User: The target is a PadR family transcriptional regulator from a Verrucomicrobiota bacterium.

Target sequence: MSLTSIMPPHTPIHRFGKDLTTGSYDLIVLDVLREGPAYGYEIRRRIFTQSRGTIAWQSGTLYRVLGDLERRGLVRSAWQGRRHGRQRHYYRLTSAGQRAWREQRAQWAQFSRAVNALLGL

Starting minibinder: EEDFEEFSSEQQIDMIMDDLEDKGLDPNPSDVKAVIAKYSEKQRRQLYSAMVRMYRKLKEEGDASPEDMKNIKKNINVIKKSLQ

Modelled complex:
């Protein structure tokens, strides 16, 4: 069963405005990579399925986030070969990435609770 | 129509591999040819350069099997022909 049978076609749609989501992009990617190394298509699929279809990133969005995380030393990547010449660029958390995930998750929990209280949610 | 210029060579290759996987295709010569047919000439030139850089890096580092290197070279040749 291919991934294309359970994902929407090639036109992912953002359900949330960028003004609301900009600060969460790092945390979302770091959280997916806690489950183990993954290549970009897998990361986008996991974001989509774990958000129950509400977060569907374009490739460009994902690779910009991954590039920034790698420049900051929070992830690292390497080519890994599969049978028949299939090479994919796998990303994984570094020790610094694990710490950043823990810190950012705690900050998000505190921030989201504060904002919800202010908004009466 | 994403512009490849802001992405690293590794990421440019990842984006094409994503296109293949999204369509249920494999990185073999005929499937690569089919996917790149809808790419602009600029995108195909960028991909060619990225694939050549990856090939050289893997050859220098010895990280890929001889079979993998042969398959990568076949795909590079498909992209090269699309530019002629």
């Amino acid at each position: 069963m291919s991934l294309t049978s359970i994902m929407p076609p090639h036109t992912p749609i953002h359900r949330f405005g960028k003004d609301l989501t900009t600060g969460s992009y790092d945390l979302i990617v770091l959280d997916v990579l806690r489950e183990g190394p993954a290549y970009g298509y897998e990361i986008r699929r996991r974001i989509f399925t774990q958000s129950r279809g509400t977060i569907a990133w374009q490739s460009g969005t994902l690779y910009r986030v991954l590039g920034d995380l790698e420049r900051r030393g929070l992830v690292r990547s390497a080519w890994q070969g599969r049978r028949h010449g299939r090479q994919r660029h796998y990303y994984r958390l570094t020790s610094a990435g694990q710490r950043a995930w823990r810190e950012q998750r705690a900050q998000w929990a505190q921030f989201s609770r504060a904002v919800n209280a202010l908004l009466g949610l | 129509e994403e512009d490849f210029e802001e992405f690293s060579s590794e990421q440019q290759i990842d984006m094409i591999m994503d296109d293949l996987e999204d369509k249920g295709l494999d990185p073999n010569p005929s499937d690569v040819k089919a996917v790149i047919a809808k790419y602009s000439e600029k995108q195909r030139r960028q991909l060619y350069s990225a694939m050549v850089r990856m090939y050289r890096k893997l050859k220098e580092e010895g990280d890929a099997s001889p079979e993998d290197m042969k398959n990568i070279k076949k795909n590079i040749n498909v992209i090269k022909k699309s530019l002629q």

Expert: All structures and outcomes here are computed predictions, with no experimental check.

User: Is the binder likely to gain or lose affinity with Met17→Asp and Leu25→Thr?

Expert: It is predicted to lose affinity. In the binder's first helix, Asp17 forms a salt bridge with target Arg86 but drops the backbone hydrogen bond to target Arg88. Loop residue Thr25 meets target His84. Binder Asp26 loses its own bridge to Arg86, so the new pairing may merely replace an old one.

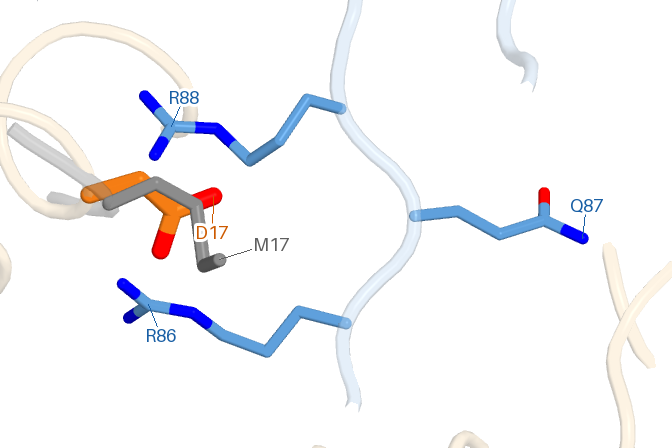
Met17→Asp near target Arg86, Gln87 and Arg88, with the old side chain gray, the new orange and the target blue. These views use one predicted model apiece and draw its polar contacts as dashes; some don't hold up in repeat predictions, and the text doesn't count them.

User: Does Met17→Gln hurt or help?

Expert: It helps, by prediction, and becomes the running best. Glutamine still lies against target Arg88 and hydrogen-bonds to it, while also reaching the backbone of target Gln87. A long, neutral, polar side chain seems to suit this loop edge.

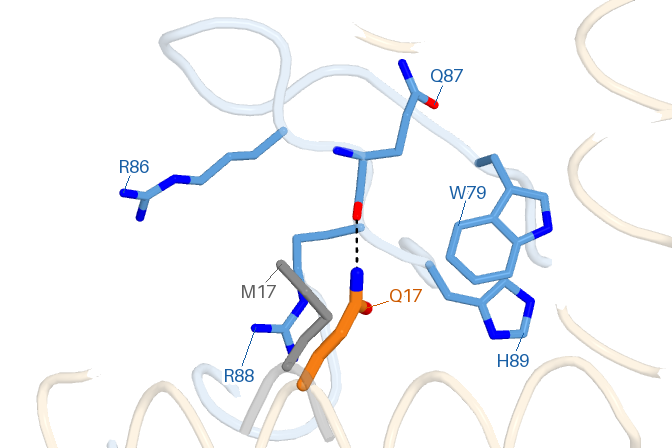
Met17→Gln among target Trp79, Arg86, Gln87, Arg88 and His89.

User: What would you expect from Glu10→Asp with Glu21→Gln?

Expert: Expect weaker binding. Both sit in the first helix. Asp10 adds a hydrogen bond to target Trp79, but Gln21 loses target Tyr39 and reduces the salt bridge with target Arg88 to a hydrogen bond. The binder also shifts position.

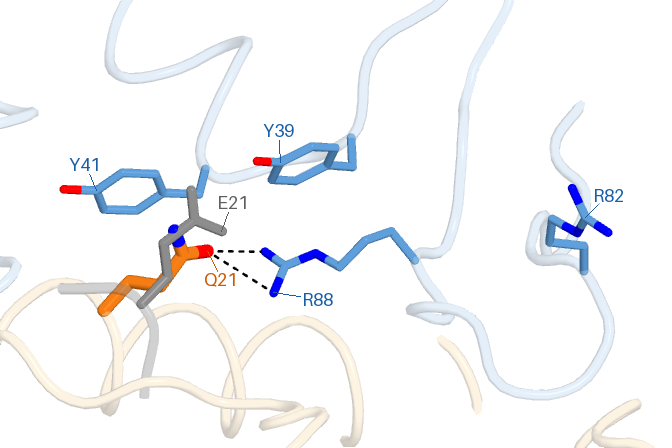
Glu21→Gln near target Tyr39, Tyr41 and Arg88.

User: Is affinity likely to rise or fall with Ile13→Val and Asp14→Ala?

Expert: Likely neither; predicted affinity holds, and the running best stays. Midway along the first helix, Val13 still touches target Trp79, while Ala14 gives up hydrogen bonds to target His89 and Tyr91. The binder shifts and its Asp22 pairs with target Arg44, perhaps compensating.

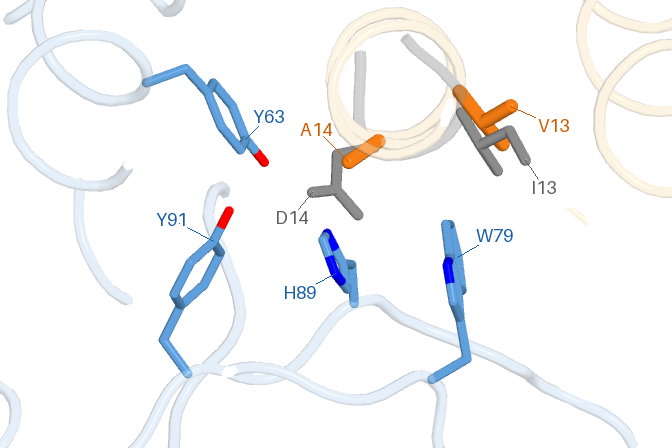
Ile13→Val and Asp14→Ala near target Tyr63, Trp79, His89 and Tyr91.

User: Do Gln11→Leu and Asp19→Glu hurt or help?

Expert: They hurt predicted binding badly. Leu11, in the first helix, rests on target Tyr63 but cannot make glutamine's hydrogen bond to its backbone. Position 19 has no stable contact either way, so that missing bond is the likelier cause.

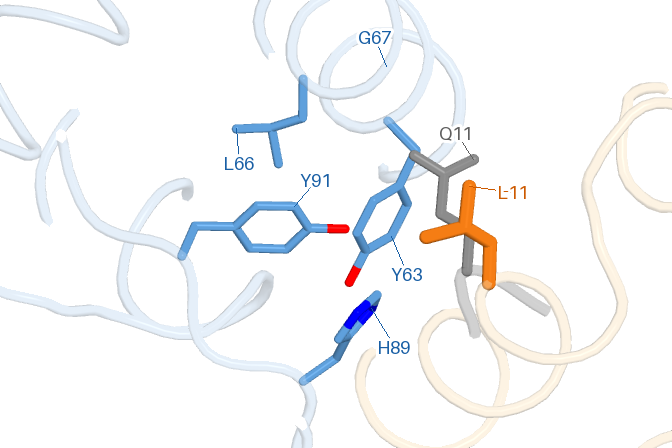
Gln11→Leu near target Tyr63, Leu66 and Gly67.

User: What should happen with Glu10→Ile and Glu21→Leu?

Expert: Expect weaker binding. Ile10 keeps target His89 but leaves target Trp79. Leu21 retains only target Tyr41, losing Tyr39 and Arg88, and the binder shifts. These hydrocarbon side chains apparently cannot stand in for the acids.

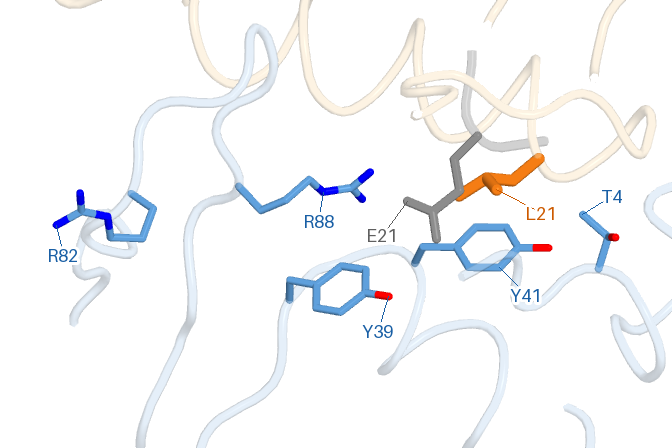
Glu21→Leu near target Tyr39, Tyr41 and Arg88.

User: Would affinity rise or fall with Asp3→Asn and Phe7→Leu?

Expert: Predicted affinity falls sharply, with no reliable placement for the binder. In its opening loop, Asp3 has no stable contact, whereas Phe7 covers target Gly60, Tyr63 and Arg64. Glycine leaves a flat spot on that helix, which a ring may fill better than leucine.

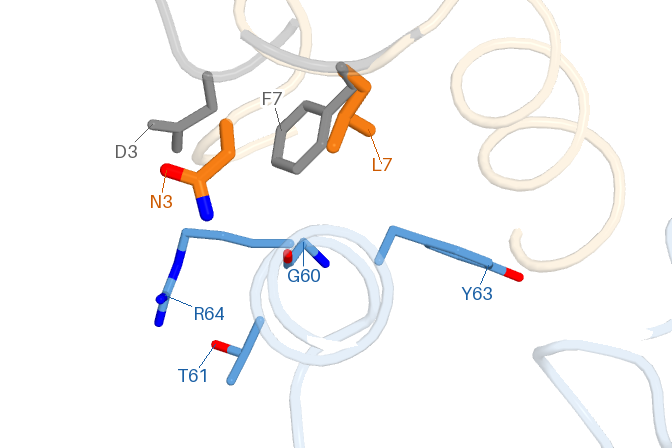
Phe7→Leu, made with Asp3→Asn, near target Gly60, Tyr63 and Arg64.

User: Say whether Asp18→Leu with Glu21→Arg hurts or helps.

Expert: It hurts greatly in the prediction, leaving the binding position uncertain. In the running best, both first-helix acids pair with target Arg88, and Asp18 hydrogen-bonds to target Tyr63. Leucine can do neither, and arginine would probably repel Arg88.

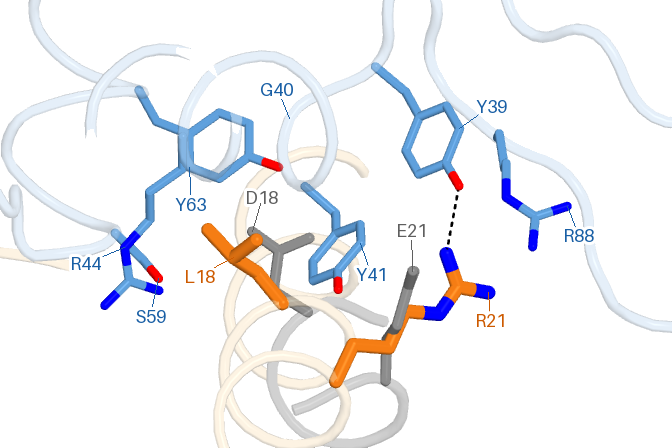
Asp18→Leu and Glu21→Arg near target Tyr41, Tyr63 and Arg88.

User: What would you expect from Glu6→Gln and Phe7→Arg?

Expert: Expect much weaker binding, without a dependable docked arrangement. The candidate removes the charge that pairs Glu6 with target Arg64 and swaps the neighboring ring for a positive side chain, plausibly unwelcome beside that arginine.

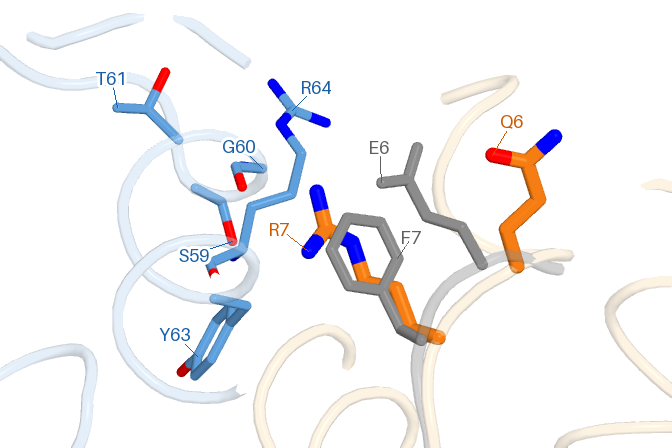
Phe7→Arg and Glu6→Gln, overlaid on the running best, near target Gly60, Tyr63 and Arg64.

User: Is affinity likely to improve or decline with Met54→Glu and Ala64→Val?

Expert: A steep decline is predicted. Met54, in the binder's third helix, lies against target Trp79, which Glu54 only grazes. Loop residue Val64 gains contact with target Gln87 as binder Leu58 loses it. Putting a charge in place of hydrophobic packing may be the main cost.

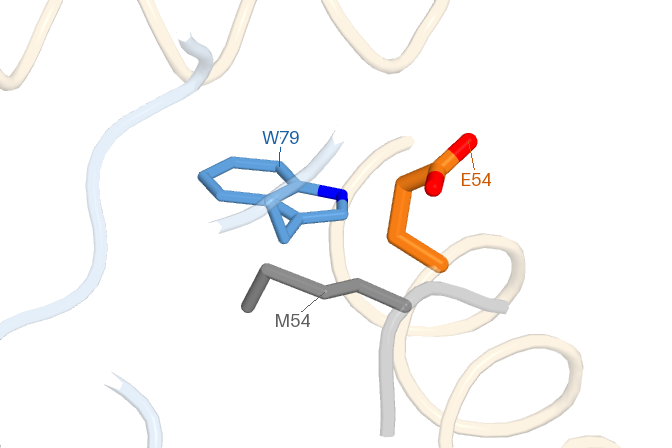
Met54→Glu beside target Trp79.

User: Do Asp3→Lys and Glu21→Tyr help or hurt?

Expert: They hurt considerably, by prediction. Lys3 finds no lasting partner. Tyr21 spreads over target Thr4, Tyr39 and Tyr41, but has only a hydrogen bond to target Arg88, and the binder shifts. The extra packing does not seem to repay the lost charges.

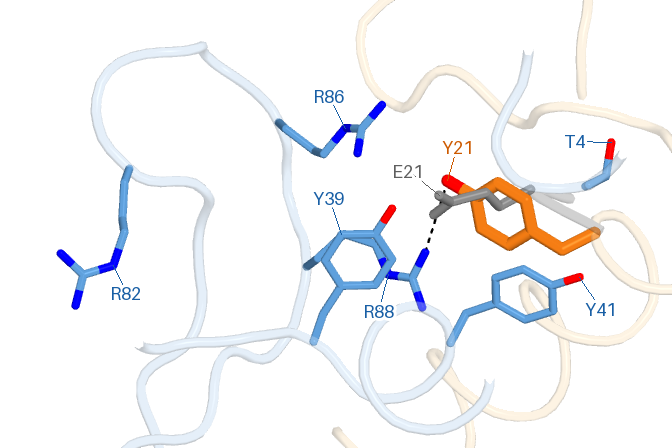
Glu21→Tyr near target Thr4, Tyr39, Tyr41 and Arg88.

User: What would you expect from Glu21→Gln alone?

Expert: Expect weaker binding. Glutamine again loses target Tyr39 and the salt bridge to target Arg88. Since it has nearly the shape of glutamate, this single substitution suggests that the negative charge matters.

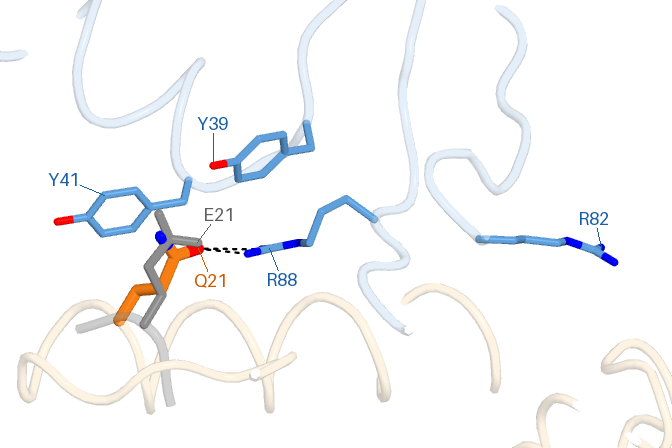
Glu21→Gln alone near target Tyr39, Tyr41 and Arg88.

User: Would the binder gain or lose affinity with Asp18→Ile and Glu21→Gly?

Expert: A large loss is predicted, and no convincing complex emerges. Both acids facing target Arg88 disappear, along with their hydrogen bonds to target Tyr63 and Tyr39. Glycine may also loosen the binder's helix.

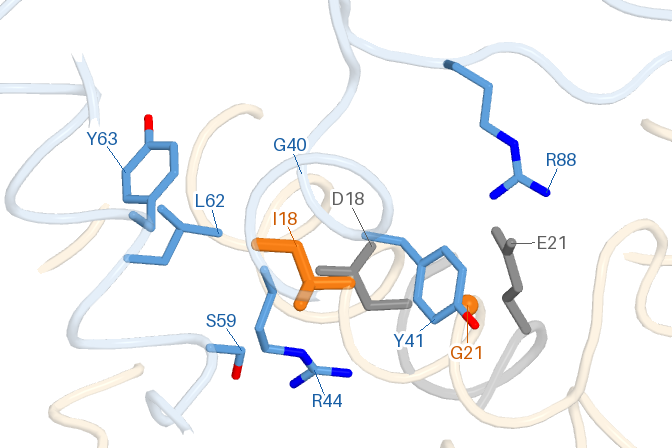
Asp18→Ile and Glu21→Gly near target Tyr41, Tyr63 and Arg88.

User: Say whether Glu5→Ser with Glu10→Asp helps or hurts.

Expert: It helps predicted binding, and both substitutions join the running best. Loop position 5 has no stable contact before or after. The shorter Asp10 keeps its packing on target Trp79 and His89 and hydrogen-bonds to Trp79. Binder Asp18 trades target Arg88 for Arg44 and Ser59, and binder Asp22 also pairs with Arg44, though Glu21 loses its bond to target Tyr39. Asp10's earlier setback may therefore have come from the accompanying Gln21.

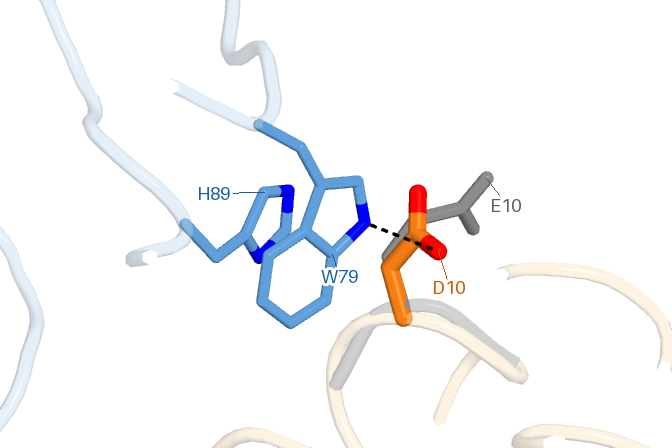
Glu10→Asp beside target Trp79 and His89.

User: What should Asp18→Ala do?

Expert: Expect far weaker binding. Asp18 bridges to target Arg44 and hydrogen-bonds to target Ser59, Tyr63 and the Tyr41 backbone. Alanine merely touches Tyr41. Made alone, the substitution points to this carboxylate as a central anchor.

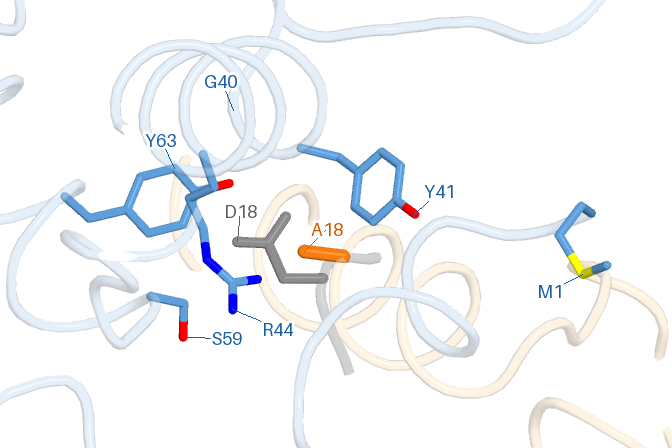
Asp18→Ala near target Tyr41, Arg44, Ser59 and Tyr63.

User: Is affinity likely to rise or fall with Glu6→Gln and Gln17→Met?

Expert: It is predicted to fall. Gln6 holds target Arg64 by a hydrogen bond instead of a salt bridge. Met17 rests on target Arg88 but loses the bond to the target's Gln87 backbone. This fits the earlier preference for Gln17, though either substitution could contribute.

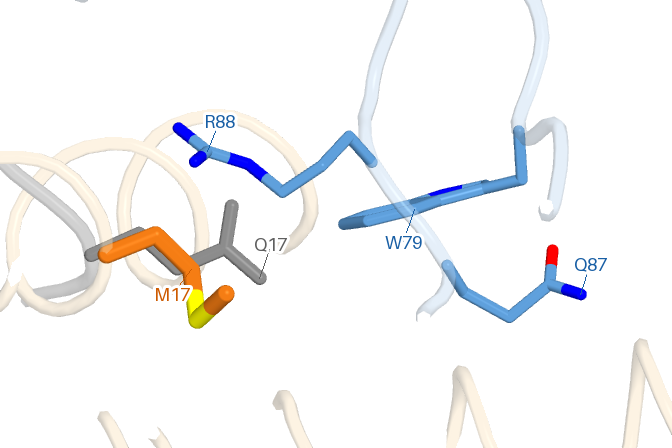
Gln17→Met near target Trp79, Gln87 and Arg88.

User: Do Met15→Phe and Asp26→Ser hurt or help?

Expert: They help in the prediction, and both enter the running best. Met15, in the first helix, touches only target Tyr63, while Phe15 also covers target Ser59 and Gly60. The ring probably suits this shallow surface. Loop position 26 has no stable contact with either side chain.

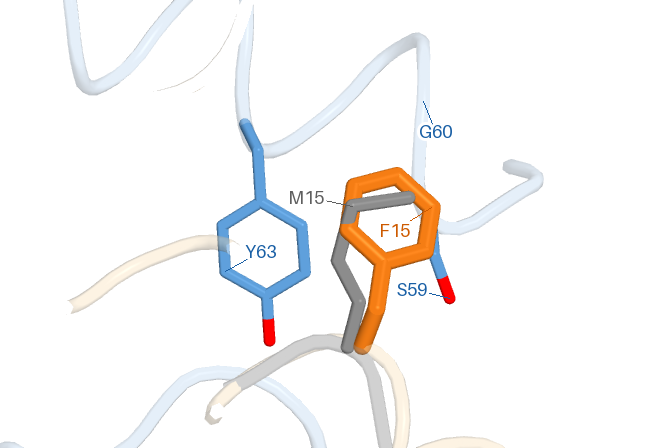
Met15→Phe against target Ser59, Gly60 and Tyr63.

User: What would you expect from Phe15→Met and Leu58→Tyr?

Expert: Expect much weaker binding. Met15 withdraws from target Ser59 and Gly60, and binder Asp18 loses its bond to Ser59. In the third helix, Tyr58 hydrogen-bonds to target Gln87 where leucine packs against it. The result supports a ring at 15, but the tyrosine may share the blame.

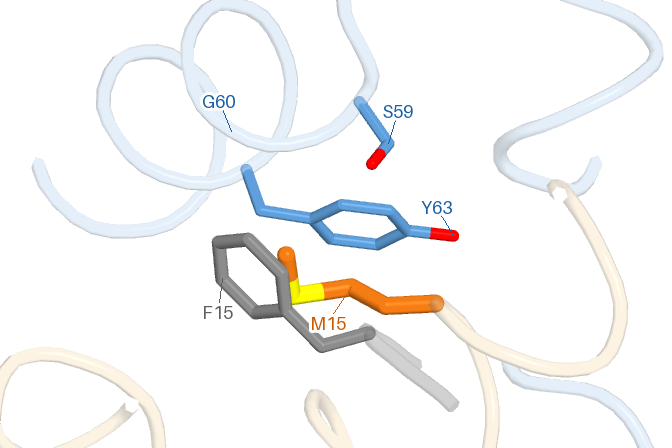
Phe15→Met near target Ser59, Gly60 and Tyr63.

User: Would affinity rise or fall with Asp14→Ala and Asn71→Gln?

Expert: It is predicted to fall. Ala14 again gives up target His89 and Tyr91, and binder Phe15 slips off target Gly60 and Tyr63. Gln71, in the fourth helix, only brushes target Arg86. Since an earlier candidate tolerates Ala14, the value of Asp14 may depend on its surroundings.

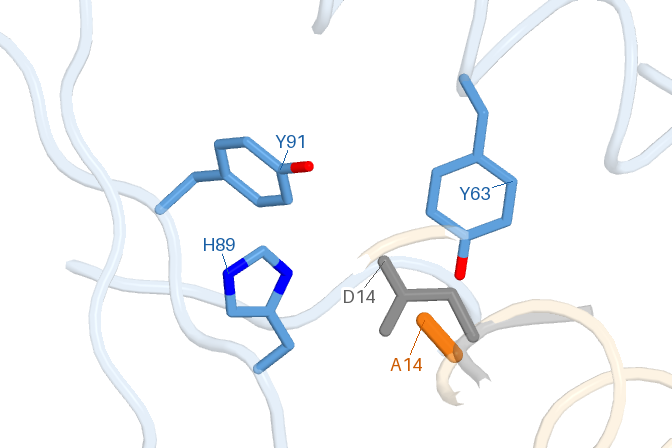
Asp14→Ala near target Tyr63, His89 and Tyr91.

User: Which design is best overall, and what does this target want?

Expert: The best carries Glu5→Ser, Glu10→Asp, Met15→Phe, Met17→Gln and Asp26→Ser. Its predicted binding is far better than the starting design's, with a confidently modelled interface.

Final sequence: EEDFSEFSSDQQIDFIQDDLEDKGLSPNPSDVKAVIAKYSEKQRRQLYSAMVRMYRKLKEEGDASPEDMKNIKKNINVIKKSLQ

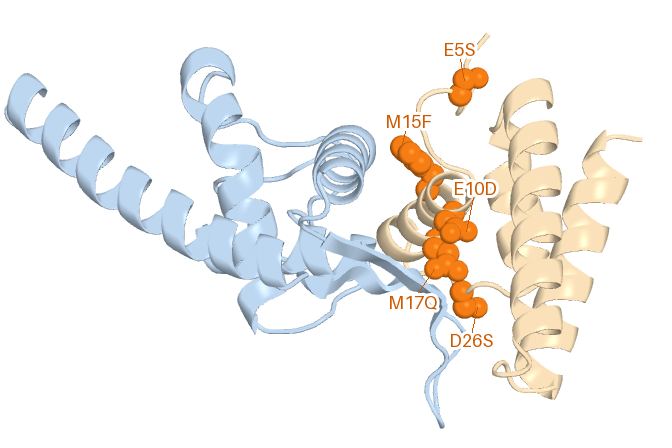
The final complex, target pale blue and binder pale orange, with side chains that differ from the start as orange spheres.

The predictions favor a binder whose first helix and preceding loop place acids toward the target's arginines: Asp18 at Arg44, Glu21 at Arg88 and, less certainly, Glu6 at Arg64. Asp18 and Glu21 have the clearest support, because each is replaced alone. Aromatic rings at binder positions 7 and 15 appear to suit the target's surface around Gly60 and Tyr63.

Polar side chains at binder positions 10, 11 and 14 supply hydrogen bonds to target Trp79, the Tyr63 backbone, and His89 and Tyr91, respectively, while hydrophobic Ile13 and Met54 rest on Trp79. Glutamine is favored over methionine at 17, although it has no stable contact in the final model.

The predictions argue against neutralizing or reversing the acids at 18 and 21. On the weaker evidence of paired substitutions, they also discourage removing either ring, making position 11 hydrophobic or putting a charge at 54.